The Cupriavidus curli assembly protein CsgC poses a problem of mixed chemistry. At this site, strands and a glutamine-rich loop set polar groups, which need hydrogen-bond partners once water is displaced, beside aromatic and aliphatic side chains that favor nonpolar company. A nanobody has to accommodate both. Every structure and outcome here comes from computation, and none from measurement.

Target sequence: MQADINLQAWLESHAGNGMTTIVAYVSAARETDLQYDIRLRNSGQGSSSAVAQSGMVHVGQNQPSQVSTMTVTPVRGGKCEVGLTLREGNAVVGQYTLDCSAK

Starting nanobody: QVQLQESGGGLVQPGGSLRLSCAASGGFIRTVQMSWVRQAPGEGREWVSSITYKPDTTFYADSVKGRFTIARDNVKNTLYLLMDSLKSDDTAVYYCAKSVVNPPSGWRYHWGQGTQVTVSS

In silico complex, binder last:
Amino acid sequence: MQADINLQAWLESHAGNGMTTIVAYVSAARETDLQYDIRLRNSGQGSSSAVAQSGMVHVGQNQPSQVSTMTVTPVRGGKCEVGLTLREGNAVVGQYTLDCSAK
Amino acid sequence: QVQLQESGGGLVQPGGSLRLSCAASGGFIRTVQMSWVRQAPGEGREWVSSITYKPDTTFYADSVKGRFTIARDNVKNTLYLLMDSLKSDDTAVYYCAKSVVNPPSGWRYHWGQGTQVTVSS
Repeated sequence: MQADINLQAWLESHAGNGMTTIVAYVSAARETDLQYDIRLRNSGQGSSSAVAQSGMVHVGQNQPSQVSTMTVTPVRGGKCEVGLTLREGNAVVGQYTLDCSAK
Repeated sequence: QVQLQESGGGLVQPGGSLRLSCAASGGFIRTVQMSWVRQAPGEGREWVSSITYKPDTTFYADSVKGRFTIARDNVKNTLYLLMDSLKSDDTAVYYCAKSVVNPPSGWRYHWGQGTQVTVSS
């Protein structure tokens, strides 16, 4: 019987020097290797930017694992959204839409 | 290739303190996520704490939160684990580990030889 993966994903944001750094994290209840596809969209007031990355991350059991670091220029009154897809082998095991808008 | 050597383990009474060190060579630890993982006899590995990079963010397992502190000295290229209020449940071999994201040809997980911490009741 295989243990439940119990994936979690979240963001932390850090402002500095007129830029915002968005860091994506994942954790799992069992040790696993994940393929990730991540996309950040940052838009507002007639401007937009996007970042896309993909790759592999090894996630230790219950270990928060830094997946991606993305830097964007803040957009006044805008929206920032991260889409994250995680695969174990060919199977999608997590799909997330995460808010990275400034508070 | 980065090589990791743990030290600072030993025998301590409950409530005592220890500082573990992990000296790194062959590469810098300031540009990777570093972790402490422990393994008690007859048990699987248990993640203890991590420190990330750019920015340096610390994470702790619930079982050690408030008692242990992870720190990284980028000048000495050394990772530390400060352990306070030690309990018998903290008895384990403690390993320093380097996590790698987006390796060119697959995933690598580098890890030291470990240092024994024994908390006698």

Numbering runs sequentially along each chain. In the starting model, the binder's Q33 and S35 in CDR1 hydrogen-bond to the target stretch from Q63 to Q66, while framework W47 rests against target N62, Q63 and P64. CDR2 covers target H14, Y25, P64 and Q66, and N102 in CDR3 bonds to target Y36 and M56. Each variant is made from, and compared with, the best design so far, called the incumbent. All mutations are in the binder.

The short version for Y53H: worse predicted binding. In CDR2, Y53 lies against target Q66 and hydrogen-bonds to it through the binder's backbone. Histidine could offer the same backbone bond, so its smaller, more polar ring may be the drawback, although the variant has no reliable pose to confirm this.

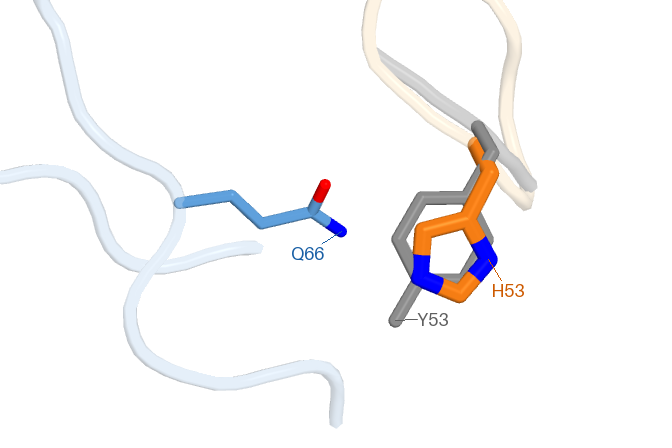
Y53H beside target Q66, with the old side chain in gray, the new one in orange and the target's residues in blue. In every panel, a dashed line is a polar contact in that particular model; the discussion ignores those that don't recur across predictions.

Predicted binding by the Y53S variant trails far behind that of the incumbent. Serine removes the ring altogether, and the model cannot place this binder with confidence. Together with histidine, it suggests that a broad side chain against target Q66 is useful.

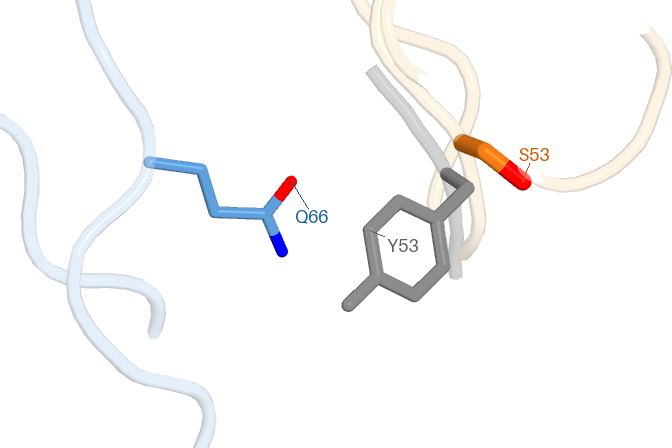
Y53S beside target Q66.

Pairing T57Y with W107T is predicted to make a much looser binder. T57 in CDR2 only grazes target E12, H14 and Y25, and W107 in CDR3 is similarly peripheral to target D33 and H58. One mutation adds bulk and the other removes it, and this pair alone, lacking a dependable pose, cannot separate their effects.

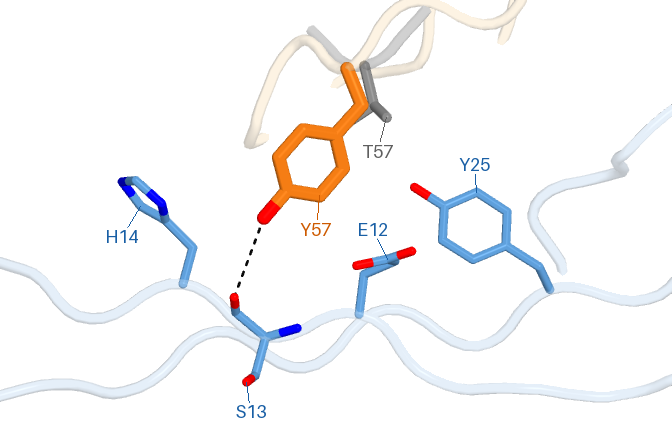
T57Y among target E12, S13, H14 and Y25.

For F59G, the model expects binding to fall sharply. F59 in CDR2 sits against target Y25 and P64, whose rings are natural partners for an aromatic side chain. Glycine leaves the docking uncertain, plausibly because it uncovers that patch and makes the backbone more flexible.

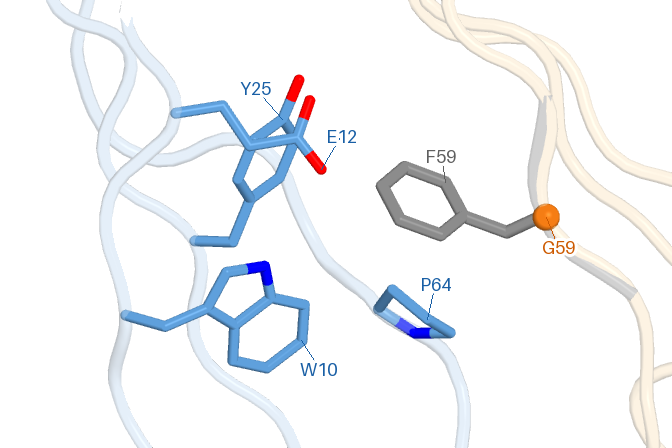
F59G laid onto the earlier design's pose, with target W10, E12, Y25 and P64.

T57Y alone may render the nanobody far less potent at binding, according to the prediction. The light contacts of T57 give way to an unresolved pose, perhaps because tyrosine is too large for the space beside target E12, H14 and Y25. This mutation thus suffices for a large loss, while the effect of W107T remains unknown.

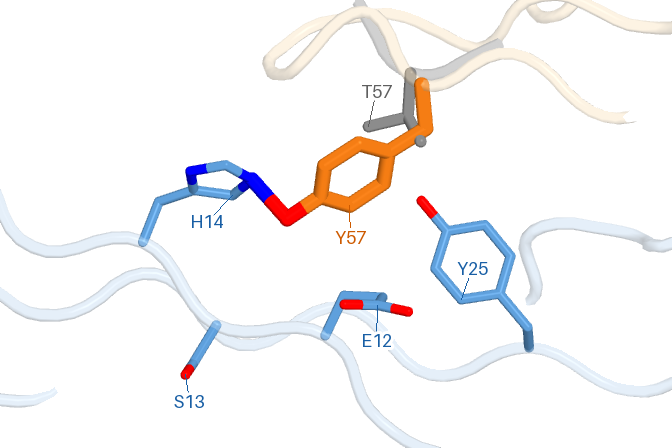
The single mutation T57Y near target E12, S13, H14 and Y25.

For S50Y, the verdict is much worse predicted binding. S50 in CDR2 just brushes target Q63 and P64, and the tyrosine variant yields no trustworthy complex. A small residue with little contact may still occupy a place where a ring cannot fit.

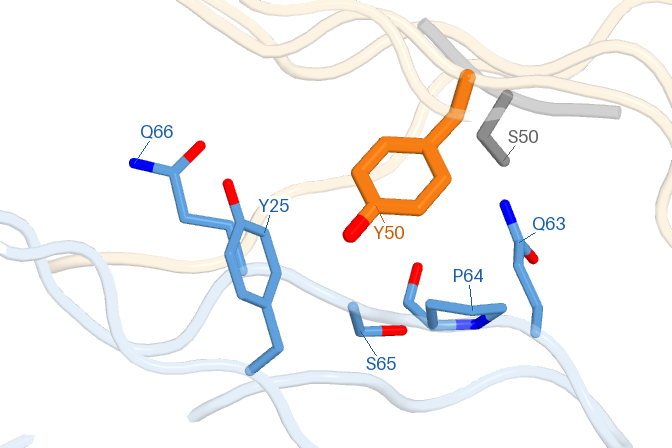
S50Y with target Y25 and Q63 through Q66.

Modelled binding by the T52M variant surpasses that of the incumbent. T52 in CDR2 leans on target Q66, and methionine keeps that contact while reaching target Y25 and P64. Its long, flexible, nonpolar chain appears to extend coverage of the patch that binder F59 also touches. T52M is carried forward.

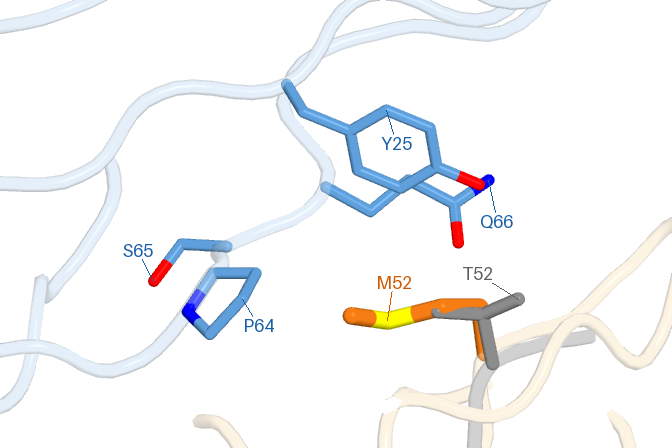
T52M with target Y25, P64, S65 and Q66.

Q33Y is expected to leave the binder far looser than the new incumbent. Q33 in CDR1 hydrogen-bonds to the target backbone at P64 and Q66. No convincing pose emerges with tyrosine, whose rigid ring and hydroxyl probably cannot reproduce the geometry of the amide.

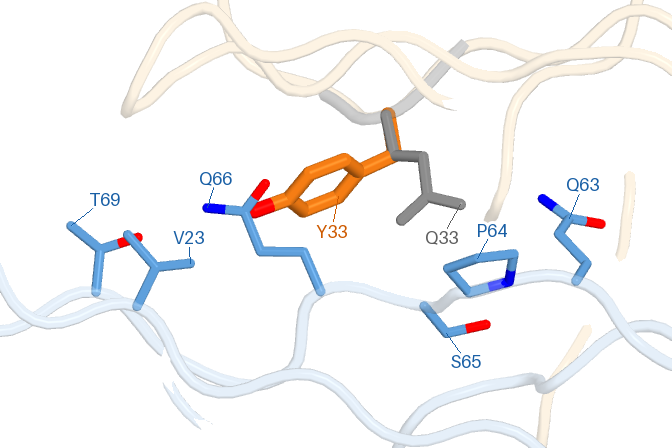
Q33Y laid onto the earlier design's pose, with target V23, Q63 through Q66, and T69.

For Q33V with M52S, the model expects binding to drop steeply. Valine has no side-chain group to bond with the target backbone, and serine lacks methionine's reach toward target Y25 and P64. Either loss could matter, but the pose is uncertain and neither mutation is tested alone.

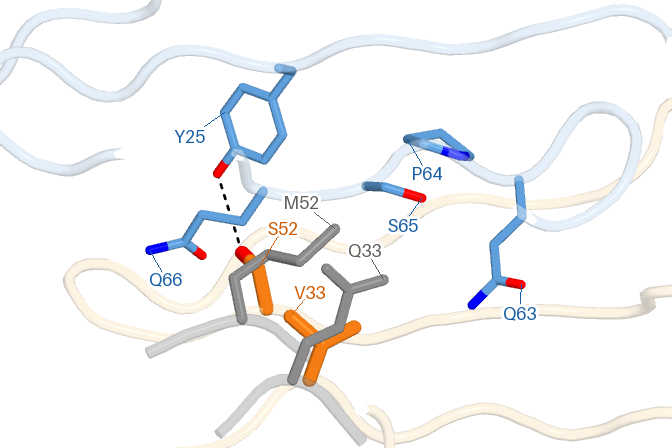
Q33V and M52S with target Y25 and Q63 through Q66.

V100M with Y109N, both in CDR3, may make the nanobody a more potent binder, by the model's estimate. Position 100 has no persistent target contact before or after. Y109 rests on target H58 and hydrogen-bonds to target Q63, whereas N109 merely skims that histidine. These contacts do not explain the gain, and neither mutation can take sole credit. Both join the incumbent.

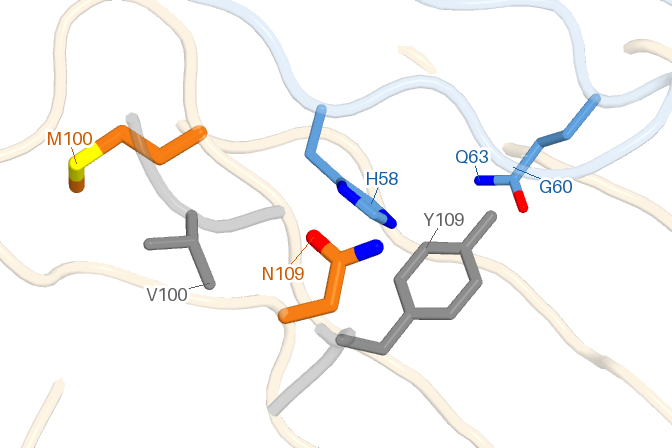
V100M and Y109N with target H58, G60 and Q63.

In brief, T57N means worse predicted binding. Asparagine turns the glancing contacts with target E12, H14 and Y25 into hydrogen bonds. Elsewhere, binder P103 gains contact with target M56, while binder F59 loses contact with target W10. The new bonds may not repay that loss and the cost of stripping water from polar groups. Like tyrosine, asparagine may disturb a fit that suits compact threonine.

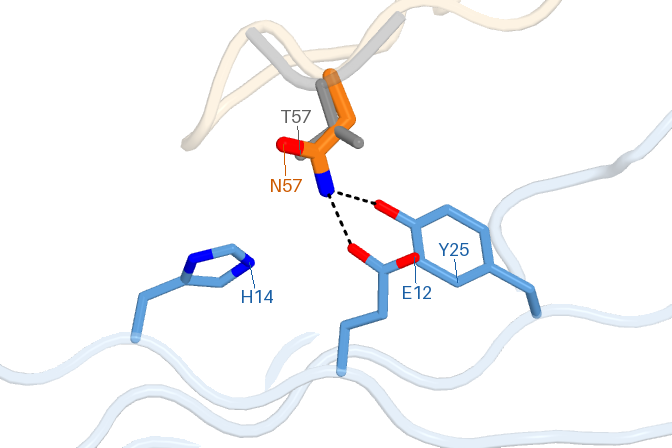
T57N with target E12, H14 and Y25.

Computed binding by the S35N variant exceeds that of the incumbent. This CDR1 position keeps its hydrogen bond to target Q63, and the longer side chain now also nestles against that glutamine. In CDR3, P103 settles onto target M56 and W107 onto target H58, so the benefit may include better seating of that loop. S35N is retained.

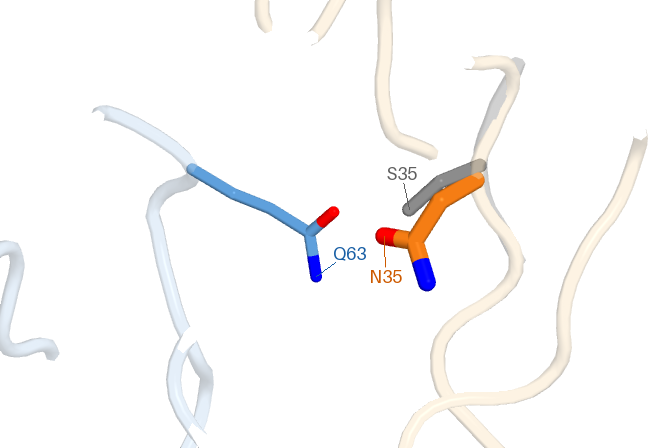
S35N beside target Q63.

N35S with M52R is predicted to loosen binding greatly. The first mutation undoes the preceding gain at target Q63, and the second puts a charge where methionine meets target Y25, P64 and Q66. No reliable pose results. Since the previous incumbent docks with S35 and differs from this variant only at position 52, arginine is the probable disruptor.

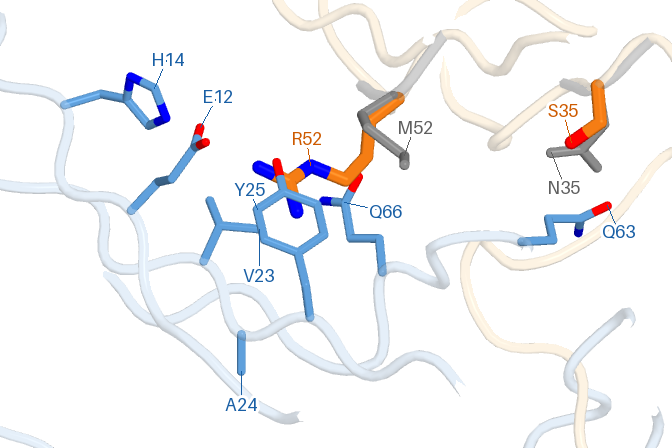
N35S and M52R laid onto the earlier design's pose, with target residues including E12, H14, Y25, Q63 and Q66.

For N35P with N102R, binding is expected to fall a long way. Proline still touches target Q63 but loses the hydrogen bond, and arginine gives up the bonds of N102 to target Y36 and M56 without finding a lasting partner. Also lost are the bond from binder Q33 to the target P64 backbone, the backbone pairing of binder M100 with target H58, and the contact of binder V101 with target V57. The damage spans CDR1 and CDR3 and cannot be assigned to one mutation.

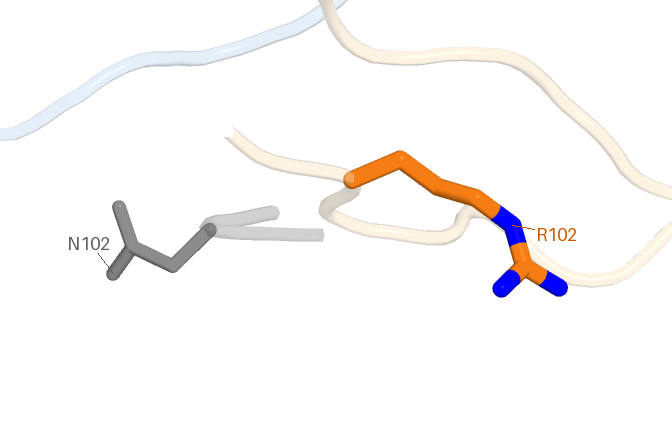
N102R with the old binder laid onto the new pose, where no target residue is near enough to be drawn.

Y53S, now made in the current incumbent, may lower the binder's predicted potency. Serine preserves the backbone hydrogen bond to target Q66 but loses the packing against it, again pointing to the value of the ring. The penalty is smaller than in the starting design, perhaps because the rest of the interface now holds the pose.

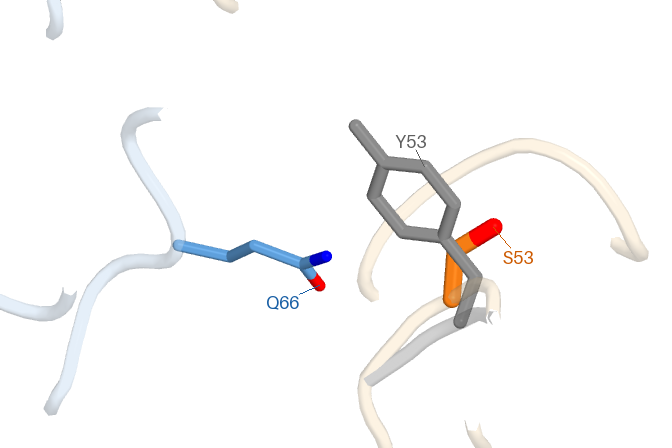
Y53S in the later background, beside target Q66.

The short version for N35T: binding is predicted to be weaker. Threonine, like asparagine, both hydrogen-bonds to target Q63 and lies against it, so the contacts do not account for the difference. Its shorter, branched shape may simply fit less well, and N35 stays.

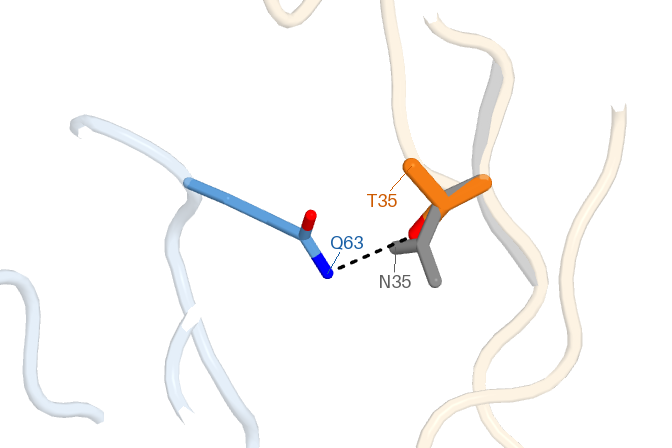
N35T beside target Q63.

The best design overall carries S35N, T52M, V100M and Y109N. It has a confidently modelled interface and is predicted to bind far better than the start.

Final sequence: QVQLQESGGGLVQPGGSLRLSCAASGGFIRTVQMNWVRQAPGEGREWVSSIMYKPDTTFYADSVKGRFTIARDNVKNTLYLLMDSLKSDDTAVYYCAKSMVNPPSGWRNHWGQGTQVTVSS

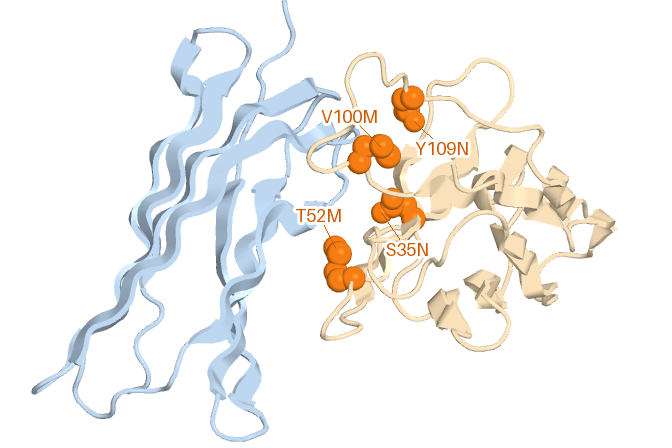
The whole final complex, with the target in pale blue, the binder in pale orange and the side chains that differ from the start as orange spheres.

The predictions favor a binder that meets the target stretch from Q63 to Q66 with amides and surrounds it with nonpolar surface. In CDR1, that means glutamine at 33 for the target backbone and asparagine at 35 for target Q63. In CDR2, it means methionine at 52 and phenylalanine at 59 over target Y25 and P64, with tyrosine at 53 against target Q66. Binder W47 and P55 also contribute contacts, though neither is varied. In CDR3, the favored design keeps M100 and N109 as a pair, uses N102 to bond with target Y36 and M56, and lays V101, P103 and W107 along the target strand from M56 to H58.

The predictions disfavor bulky rings at binder positions 33, 50 and 57, smaller replacements for the aromatics at 53 and 59, and probably a positive charge at 52. At 57 they prefer threonine even to a residue that forms more hydrogen bonds, so an added polar contact is best judged by its effect on the whole interface.